A nanobody against a bacterial DUF4304 domain-containing protein

The starting design was a 124-residue nanobody that lay with its CDR3 along a strand of the target, a bacterial DUF4304 domain-containing protein, and its framework against a neighbouring loop and helix. All structures and binding changes described here were predicted by computation, and none was observed experimentally.

Target sequence: MTLCSDTSQGEHLTIPRKKAIPDEVREEVERIVSKFNRKMFRNSGIAYSTQYKGKYLYLKRNEHGKPGPICRLTYTGEMDAWEFAIYKYSANGYDPDEWFFPGVNKVDGTIKGAMLAGLEAYPV

Starting nanobody: QVQLVESGGGLVQAGGSLRLSCAASRRISDFYDMAWFRQAPGKEREFVAKIDIGTDETTYGDSVKGRFTISRDKGKNTVYLQMDSLKPEDTAVYYCAAKVHRSNDPGAGFIIYWGQGTQVTVSS

Predicted starting complex, target first:
């Protein structure tokens, strides 16, 4: 599901007119994810993959051909300030307020930190 | 960028007390939650106590409930952990953490800023 935030509700109207996650940011994310997959999962049949929708980056993990959700990241304009939400199977969705899970100490605003947190929360 | 600096750790006899402080580089009102976590060697980082900045509601881990008290000084950028009736199993590095939403959309998730930690050692 794609969440699209196109509403301005304050005294200042803002209308987004470009990709919420710019192409150059996506390229850097892909480099980071590719490097992590090589170092952590080489030839194991396991890899993180990315899906971009609006300002959201979904990190999923393919385990022998079966993808599963891990976490969602929200771009805020900086590569060290991605906002994190863990996927919760009990809720069948992402919880933007949950910080009581294994690996939370790895959540630091970076893509690498998110993948480390996801690996600890959902071990392979 | 947020910096959190813990202080007040040290060596104490079982049954004793310590008060930890966490000084933030920004106003605490910019945070959604502040919390203390702890990590003993070879163990996962464990939730200790949390204070909701908007409501001052507090939550405690089961192992410390009734012995530890989290508080803050509304006039300062500081959160405290009063630790009473200390036990050897409370020995750990204690970390201050701040949960922050950088975007105006609280459903987007969070960033966690972590302090470097302060050692607490409880001797039998």
């Amino acid at each position: 599901m794609t969440l699209c935030s196109d509403t301005s509700q304050g005294e200042h109207l803002t209308i987004p007119r470009k990709k919420a996650i710019p192409d150059e940011v996506r390229e850097e994310v892909e480099r980071i994810v590719s490097k992590f997959n090589r170092k952590m999962f080489r030839n194991s049949g396991i890899a993180y993959s990315t899906q971009y929708k609006g300002k959201y980056l979904y990190l999923k993990r393919n385990e022998h051909g079966k993808p599963g959700p891990i976490c969602r990241l929200t771009y805020t304009g900086e590569m060290d300030a991605w906002e994190f939400a863990i996927y919760k199977y009990s809720a069948n969705g992402y919880d933007p307020d949950e910080w009581f899970f294994p690996g939370v100490n790895k959540v630091d605003g970076t893509i690498k930190g998110a993948m480390l947190a996801g690996l600890e929360a959902y071990p392979v | 960028q947020v910096q959190l600096v813990e202080s007040g750790g040290g060596l104490v006899q079982a049954g004793g007390s310590l008060r930890l402080s966490c000084a933030a580089s920004r106003r605490i009102s910019d945070f959604y939650d502040m919390a203390w976590f702890r990590q003993a060697p070879g163990k996962e980082r464990e939730f200790v106590a949390k204070i909701d900045i908007g409501t001052d509601e507090t939550t405690y881990g089961d192992s410390v409930k009734g012995r530890f008290t989290i508080s803050r000084d509304k006039g300062k950028n500081t959160v405290y952990l009063q630790m009473d009736s200390l036990k050897p199993e409370d020995t750990a590095v204690y970390y201050c953490a701040a949960k922050v939403h950088r975007s105006n959309d609280p459903g987007a998730g969070f960033i966690i800023y972590w302090g470097q930690g302060t050692q607490v050692t409880v001797s039998s």

Numbering is sequential along each chain and follows no antibody scheme. In the starting model, binder R102, S103 and F110 hydrogen-bonded to the target strand at E83 and F84, while binder D105 formed a salt bridge with target K55. Target W99 lay against binder D33, A35, F37, K50, K99, F110 and I112. Farther along, binder W114 rested on target V104 and N105. Each step edited the nanobody and was compared with the parent, meaning the best design up to that point.

Step 1. Variant A35F/S103K was predicted to be strongly affinity-lowering. In the parent, A35 in CDR1 lay against target W99, and S103 in CDR3 hydrogen-bonded to target E83 through both backbone and side chain. The variant could not be placed on the target with confidence. Phenylalanine may have crowded the tryptophan, or lysine may have been too long to replace serine despite its complementary charge. The effects could not be separated, and the parent was kept.

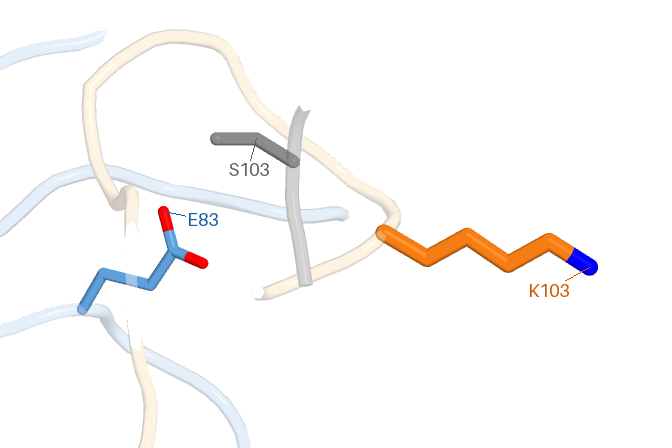
S103K beside target E83, with the variant laid onto the earlier design's pose, the old side chain gray, the new one orange and target residues blue. The close-ups each come from a single predicted structure, whose polar contacts are dashed; the text follows the consensus of the predictions, so the two can differ.

Step 2. For the S103K/G109S variant, the predicted strength of binding shrank sharply. Again no reliable binding arrangement emerged. G109 in CDR3 had only grazed target R72, E83, F84 and P96, but glycine can permit a turn that other residues resist. Suspicion fell on S103K, which this step shared with the last, although it was never tested alone. Neither edit was retained.

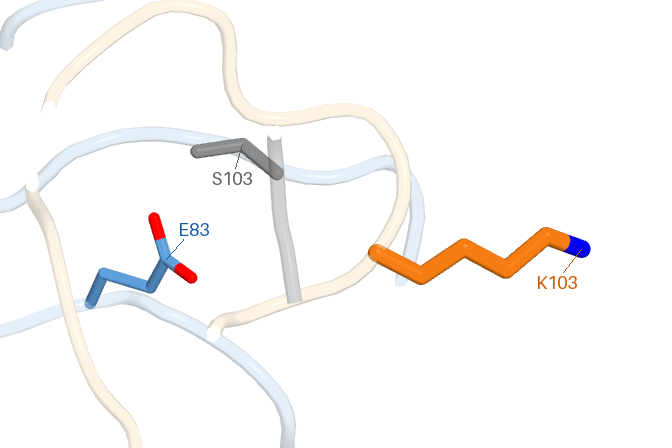
S103K and target E83, with this variant superimposed on the earlier design's pose.

Step 3. With P106W, predicted binding suffered badly. P106 in CDR3 had made only glancing contact with target P96, and the tryptophan variant had no dependable docked structure. Proline restricts the backbone, so it may have shaped the loop between binder D105 and G107, both of which bonded to the target. The large indole may also have lacked room. The proline stayed.

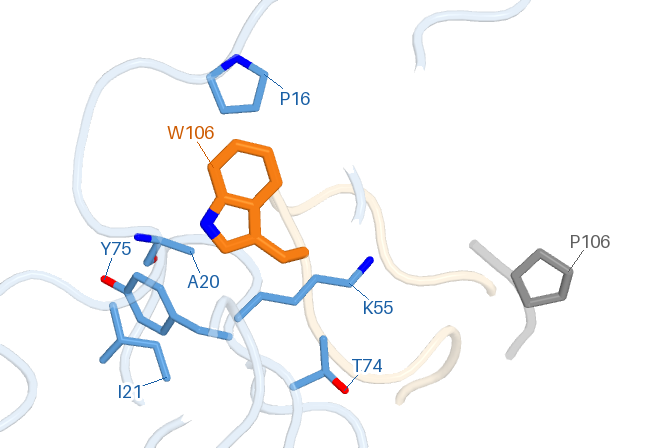
P106W laid onto the earlier design's pose, among target P16, A20, I21, K55, T74 and Y75.

Step 4. Engineered into the parent, A35V loosened modelled binding to the target. Valine still lay against target W99, as alanine had, but binder K50 lost its contact with target F100. The branched side chain may have nudged the target's aromatic loop out of a close fit. Together with step 1, this suggested little spare room at binder position 35, and alanine was kept.

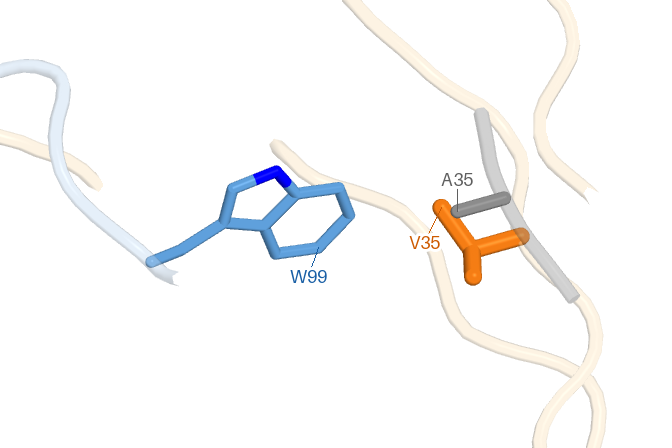
A35V next to target W99.

Step 5. The K99R/G107E variant's predicted grip on the target was tighter than before. Like the lysine, binder R99 in CDR3 lay on target W99 and hydrogen-bonded to the backbone of target D97, and it added a salt bridge with that aspartate. Arginine's flat, charged tip is well suited to an aromatic ring beside an acid. Binder E107 kept the glycine's backbone hydrogen bond to target R72.

Elsewhere, binder A97 met target W99, binder W114 bonded to the backbone of target V107, and binder E44 no longer sat close to the like charge of target E120. Binder D33 and K50 gave up contacts with target W99 and F100, respectively. This step alone could not divide the credit, and both edits were carried forward.

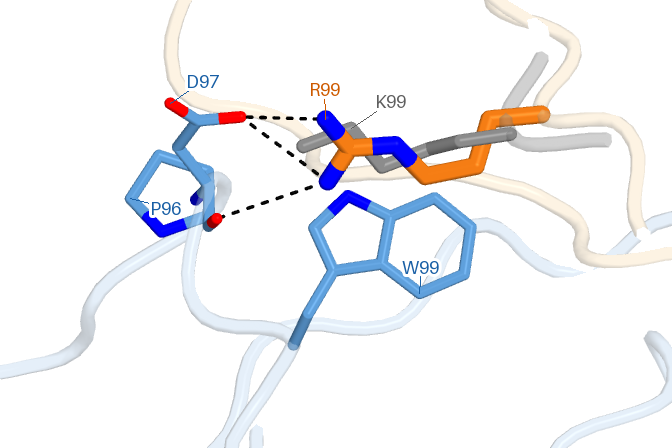
K99R with target P96, D97 and W99.

Step 6. Variant I111T was classed by the prediction as affinity-enhancing. The CDR3 isoleucine had rested against target A81 and E83, whereas threonine hydrogen-bonded to the backbone of target A81 and W82. This edge of the target offered polar backbone groups, which a small side chain with a hydroxyl probably served better than a hydrocarbon could. The variant became the parent.

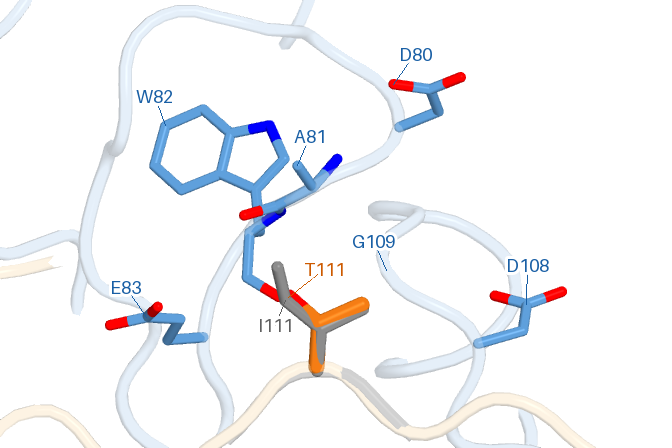
I111T among target D80, A81, W82, E83, D108 and G109.

Step 7. For H101G, the computed strength of binding fell. Both histidine and glycine at this CDR3 position merely brushed target E83, and the changes lay elsewhere. Binder R99 lost its hydrogen bond to the backbone of target D97, binder S103 its side-chain bond to target E83, and binder T111 its bond to target A81. Added packing by binder D33 and F110 around target W99 did not compensate. Histidine may have helped hold the loop in register, and it was retained.

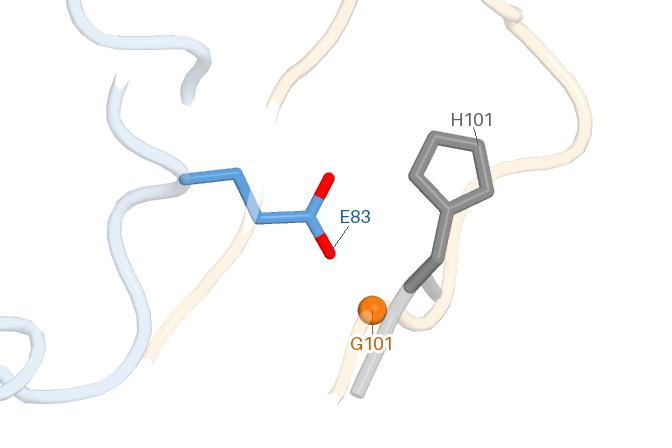
H101G near target E83.

Step 8. On the matter of D33F, predicted binding suffered severely. D33 in CDR1 had by then only a marginal contact with target W99, and the phenylalanine variant yielded no trustworthy pose. An aromatic partner for tryptophan is chemically plausible, but the ring may not have fitted, or the aspartate may have supported the nanobody's own loops. The parent was unchanged.

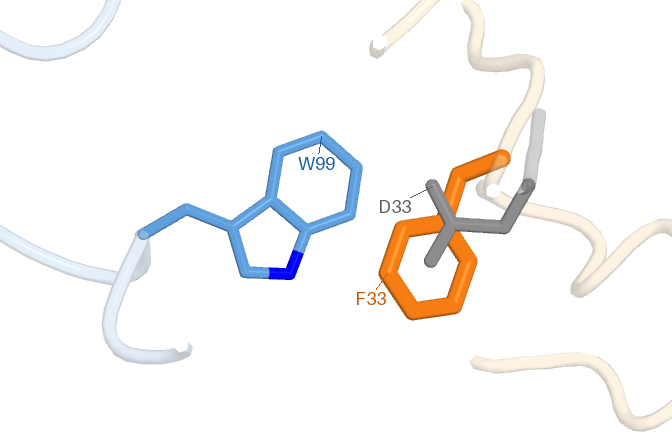
D33F beside target W99.

Step 9. Introduced into the parent, Y32K tightened predicted binding. Neither tyrosine nor lysine at this CDR1 position made a lasting contact with the target, so the contacts did not explain the gain. A longer-range attraction to the acidic loop around target D97 was one possibility. The edit was carried forward.

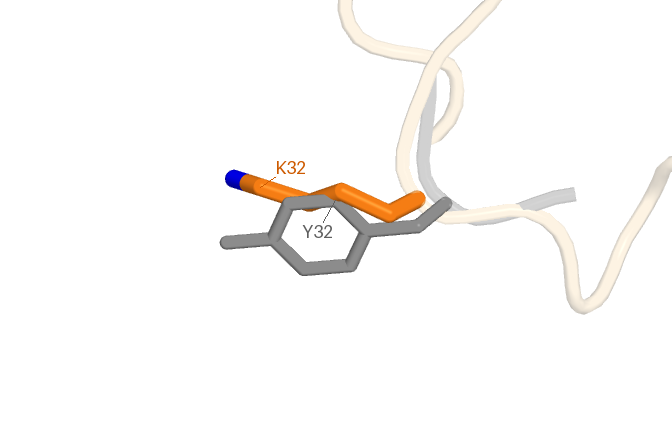
Y32K, with no target residue close enough to be drawn.

Step 10. The F110A variant's modelled grip was looser than the parent's. Alanine preserved the main-chain hydrogen bond from this CDR3 position to target F84 but lost the ring's packing on target P96. A new salt bridge between binder K32 and target D97 did not make up the difference. The aromatic side chain evidently contributed something beyond the backbone pairing, and phenylalanine stayed.

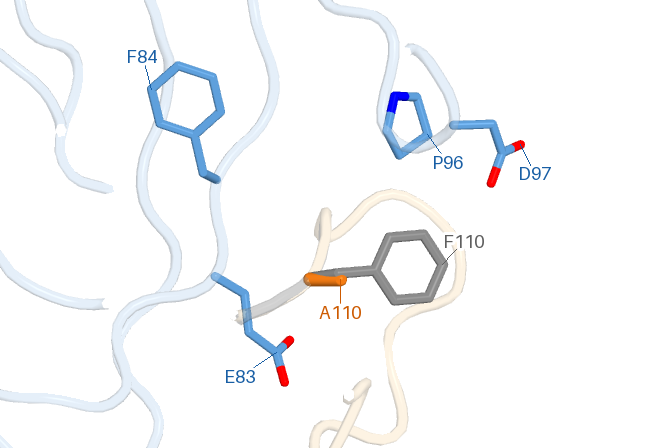
F110A with target E83, F84, P96 and D97.

Step 11. Variant R99K was predicted to be affinity-lowering. The restored lysine still bonded to the backbone of target D97 and lay on target W99. However, binder A97 left that tryptophan, binder S103 and T111 lost hydrogen bonds to target E83 and A81, and binder E44 again approached target E120. This reversal isolated one edit of step 5 and supported arginine, which was kept. The parent no longer showed a salt bridge from R99, so arginine's advantage may have lain in how it seated the wider interface.

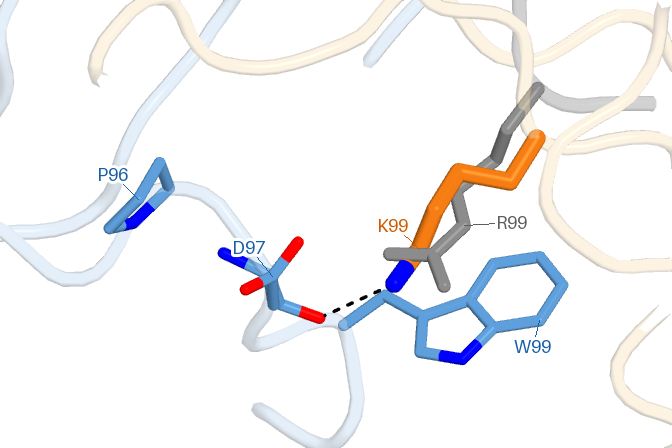
R99K alongside target P96, D97 and W99.

Step 12. For the H101S/I112L variant, the expected strength of binding declined. Both edits in CDR3 added contacts: serine hydrogen-bonded to target E83, and leucine reached target W99 and V104 as well as V107, which isoleucine had already touched. Binder Q1, K32 and E107 also gained polar contacts with target D80, D97 and R72, respectively. Against this, binder S103 lost its backbone bond to target E83, binder T111 its bond to target A81, and binder A97 its packing on target W99. The established loop geometry seemed to matter more than the additions. Neither edit could be blamed alone, and both were dropped.

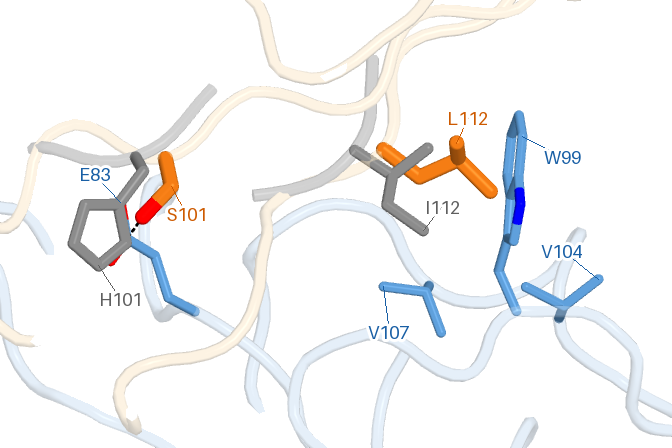
H101S/I112L with target E83, W99, V104 and V107.

Step 13. With G109P, computed binding suffered heavily. The glycine had lightly touched target E83, F84 and P96, and the proline variant could not be docked with any certainty. Proline may have forced an unsuitable backbone angle just before binder F110, which paired with target F84. This agreed with step 2 in suggesting a need for glycine's flexibility or small size, and glycine remained.

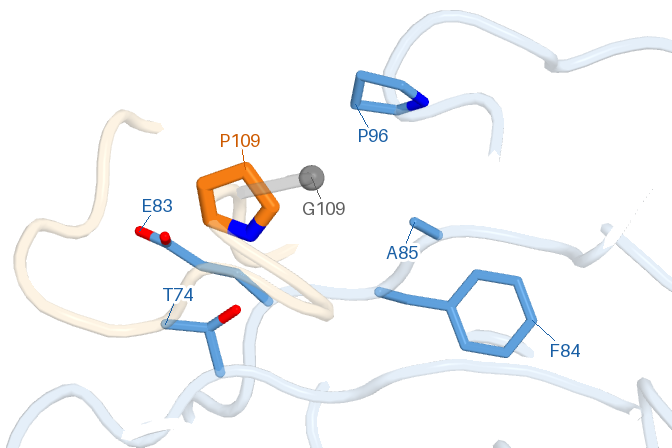
G109P laid onto the earlier design's pose, near target T74, E83, F84, A85 and P96.

Step 14. Built into the parent, F110G/T111A greatly loosened predicted binding. Glycine lost both the packing on target P96 and the main-chain bond to target F84, which alanine had preserved in step 10. At position 111, alanine lost threonine's bonds to target A81 and W82. New contacts from binder K32 to target D97 and from binder D33 to target W99 did not rescue the variant. Adjacent anchors had apparently been removed together, in unknown shares, and the parent stood.

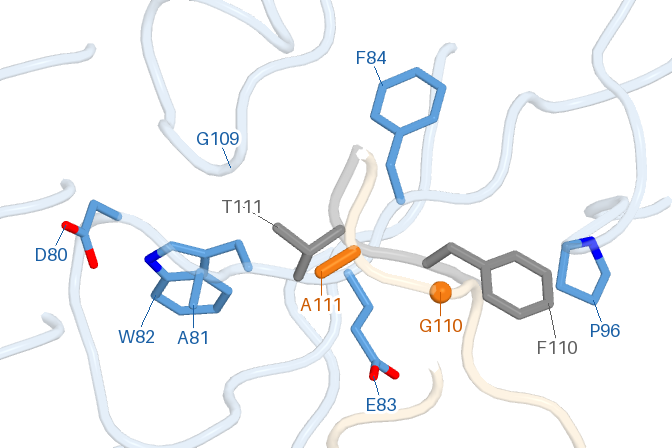
F110G/T111A among target D80, A81, W82, E83, F84, P96 and G109.

Step 15. The V100R variant's predicted hold on the target was looser than before. Like valine, arginine at this CDR3 position only skimmed target E83, and it formed no salt bridge. Binder S103 lost its hydrogen bonds to that glutamate, and binder A97 lost contact with target W99. Binder K32 reached target D97 and binder F110 gained packing on target E98 and W99, but these did not offset the losses. Valine may have supported the loop's shape, and it was kept.

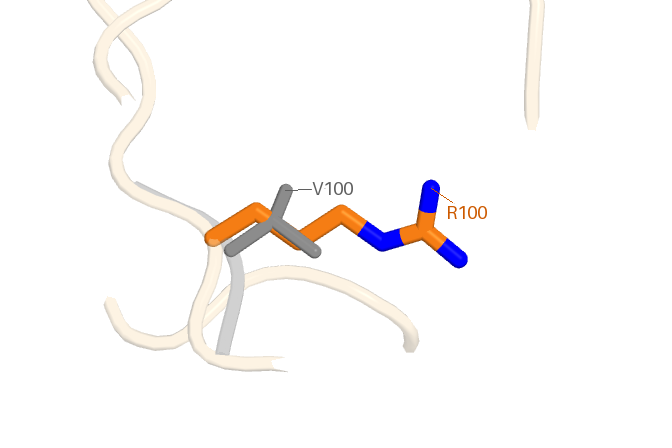
V100R, shown without target residues because none lay close enough.

The best design overall came from step 9 and carried Y32K/K99R/G107E/I111T. Its predicted binding was far stronger than that of the start, and its interface was modelled with confidence.

Final nanobody: QVQLVESGGGLVQAGGSLRLSCAASRRISDFKDMAWFRQAPGKEREFVAKIDIGTDETTYGDSVKGRFTISRDKGKNTVYLQMDSLKPEDTAVYYCAARVHRSNDPEAGFTIYWGQGTQVTVSS

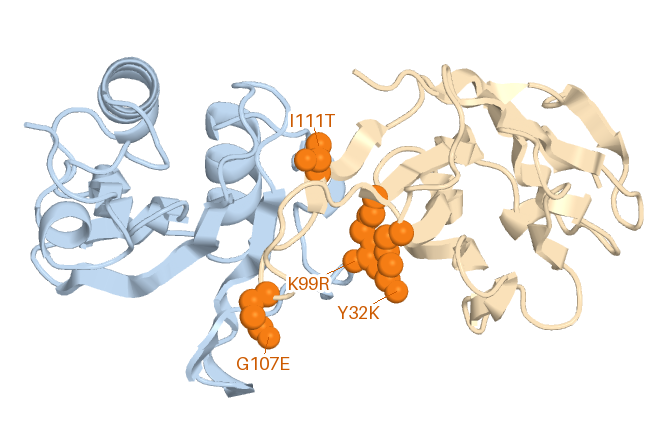
The whole final complex, with the target pale blue, the binder pale orange and the side chains that differ from the start as orange spheres.

Against this target, the predictions favored a CDR3 held in register along the strand at target E83 and F84. That meant a small hydroxyl at binder 103 for target E83, an aromatic ring at binder 110 for target P96, and threonine at binder 111 for the backbone of target A81 and W82. At target D97 and W99, they favored arginine over lysine at binder 99, with a small alanine at binder 35. Lysine at binder 32 helped for unclear reasons, while glutamate at binder 107 was never tested alone. The best model also kept binder D105 paired with target K55, binder F47 on target F100, and binder I112 and W114 on the patch around target V104 and V107.

The predictions disfavored added bulk at binder 33 and 35, and the tested replacements of binder V100, H101, P106 and G109, which touched the target little but probably shaped the loop. New salt bridges did not pay when they came at the cost of the packing on target P96 or the hydrogen bonds around target A81 to F84.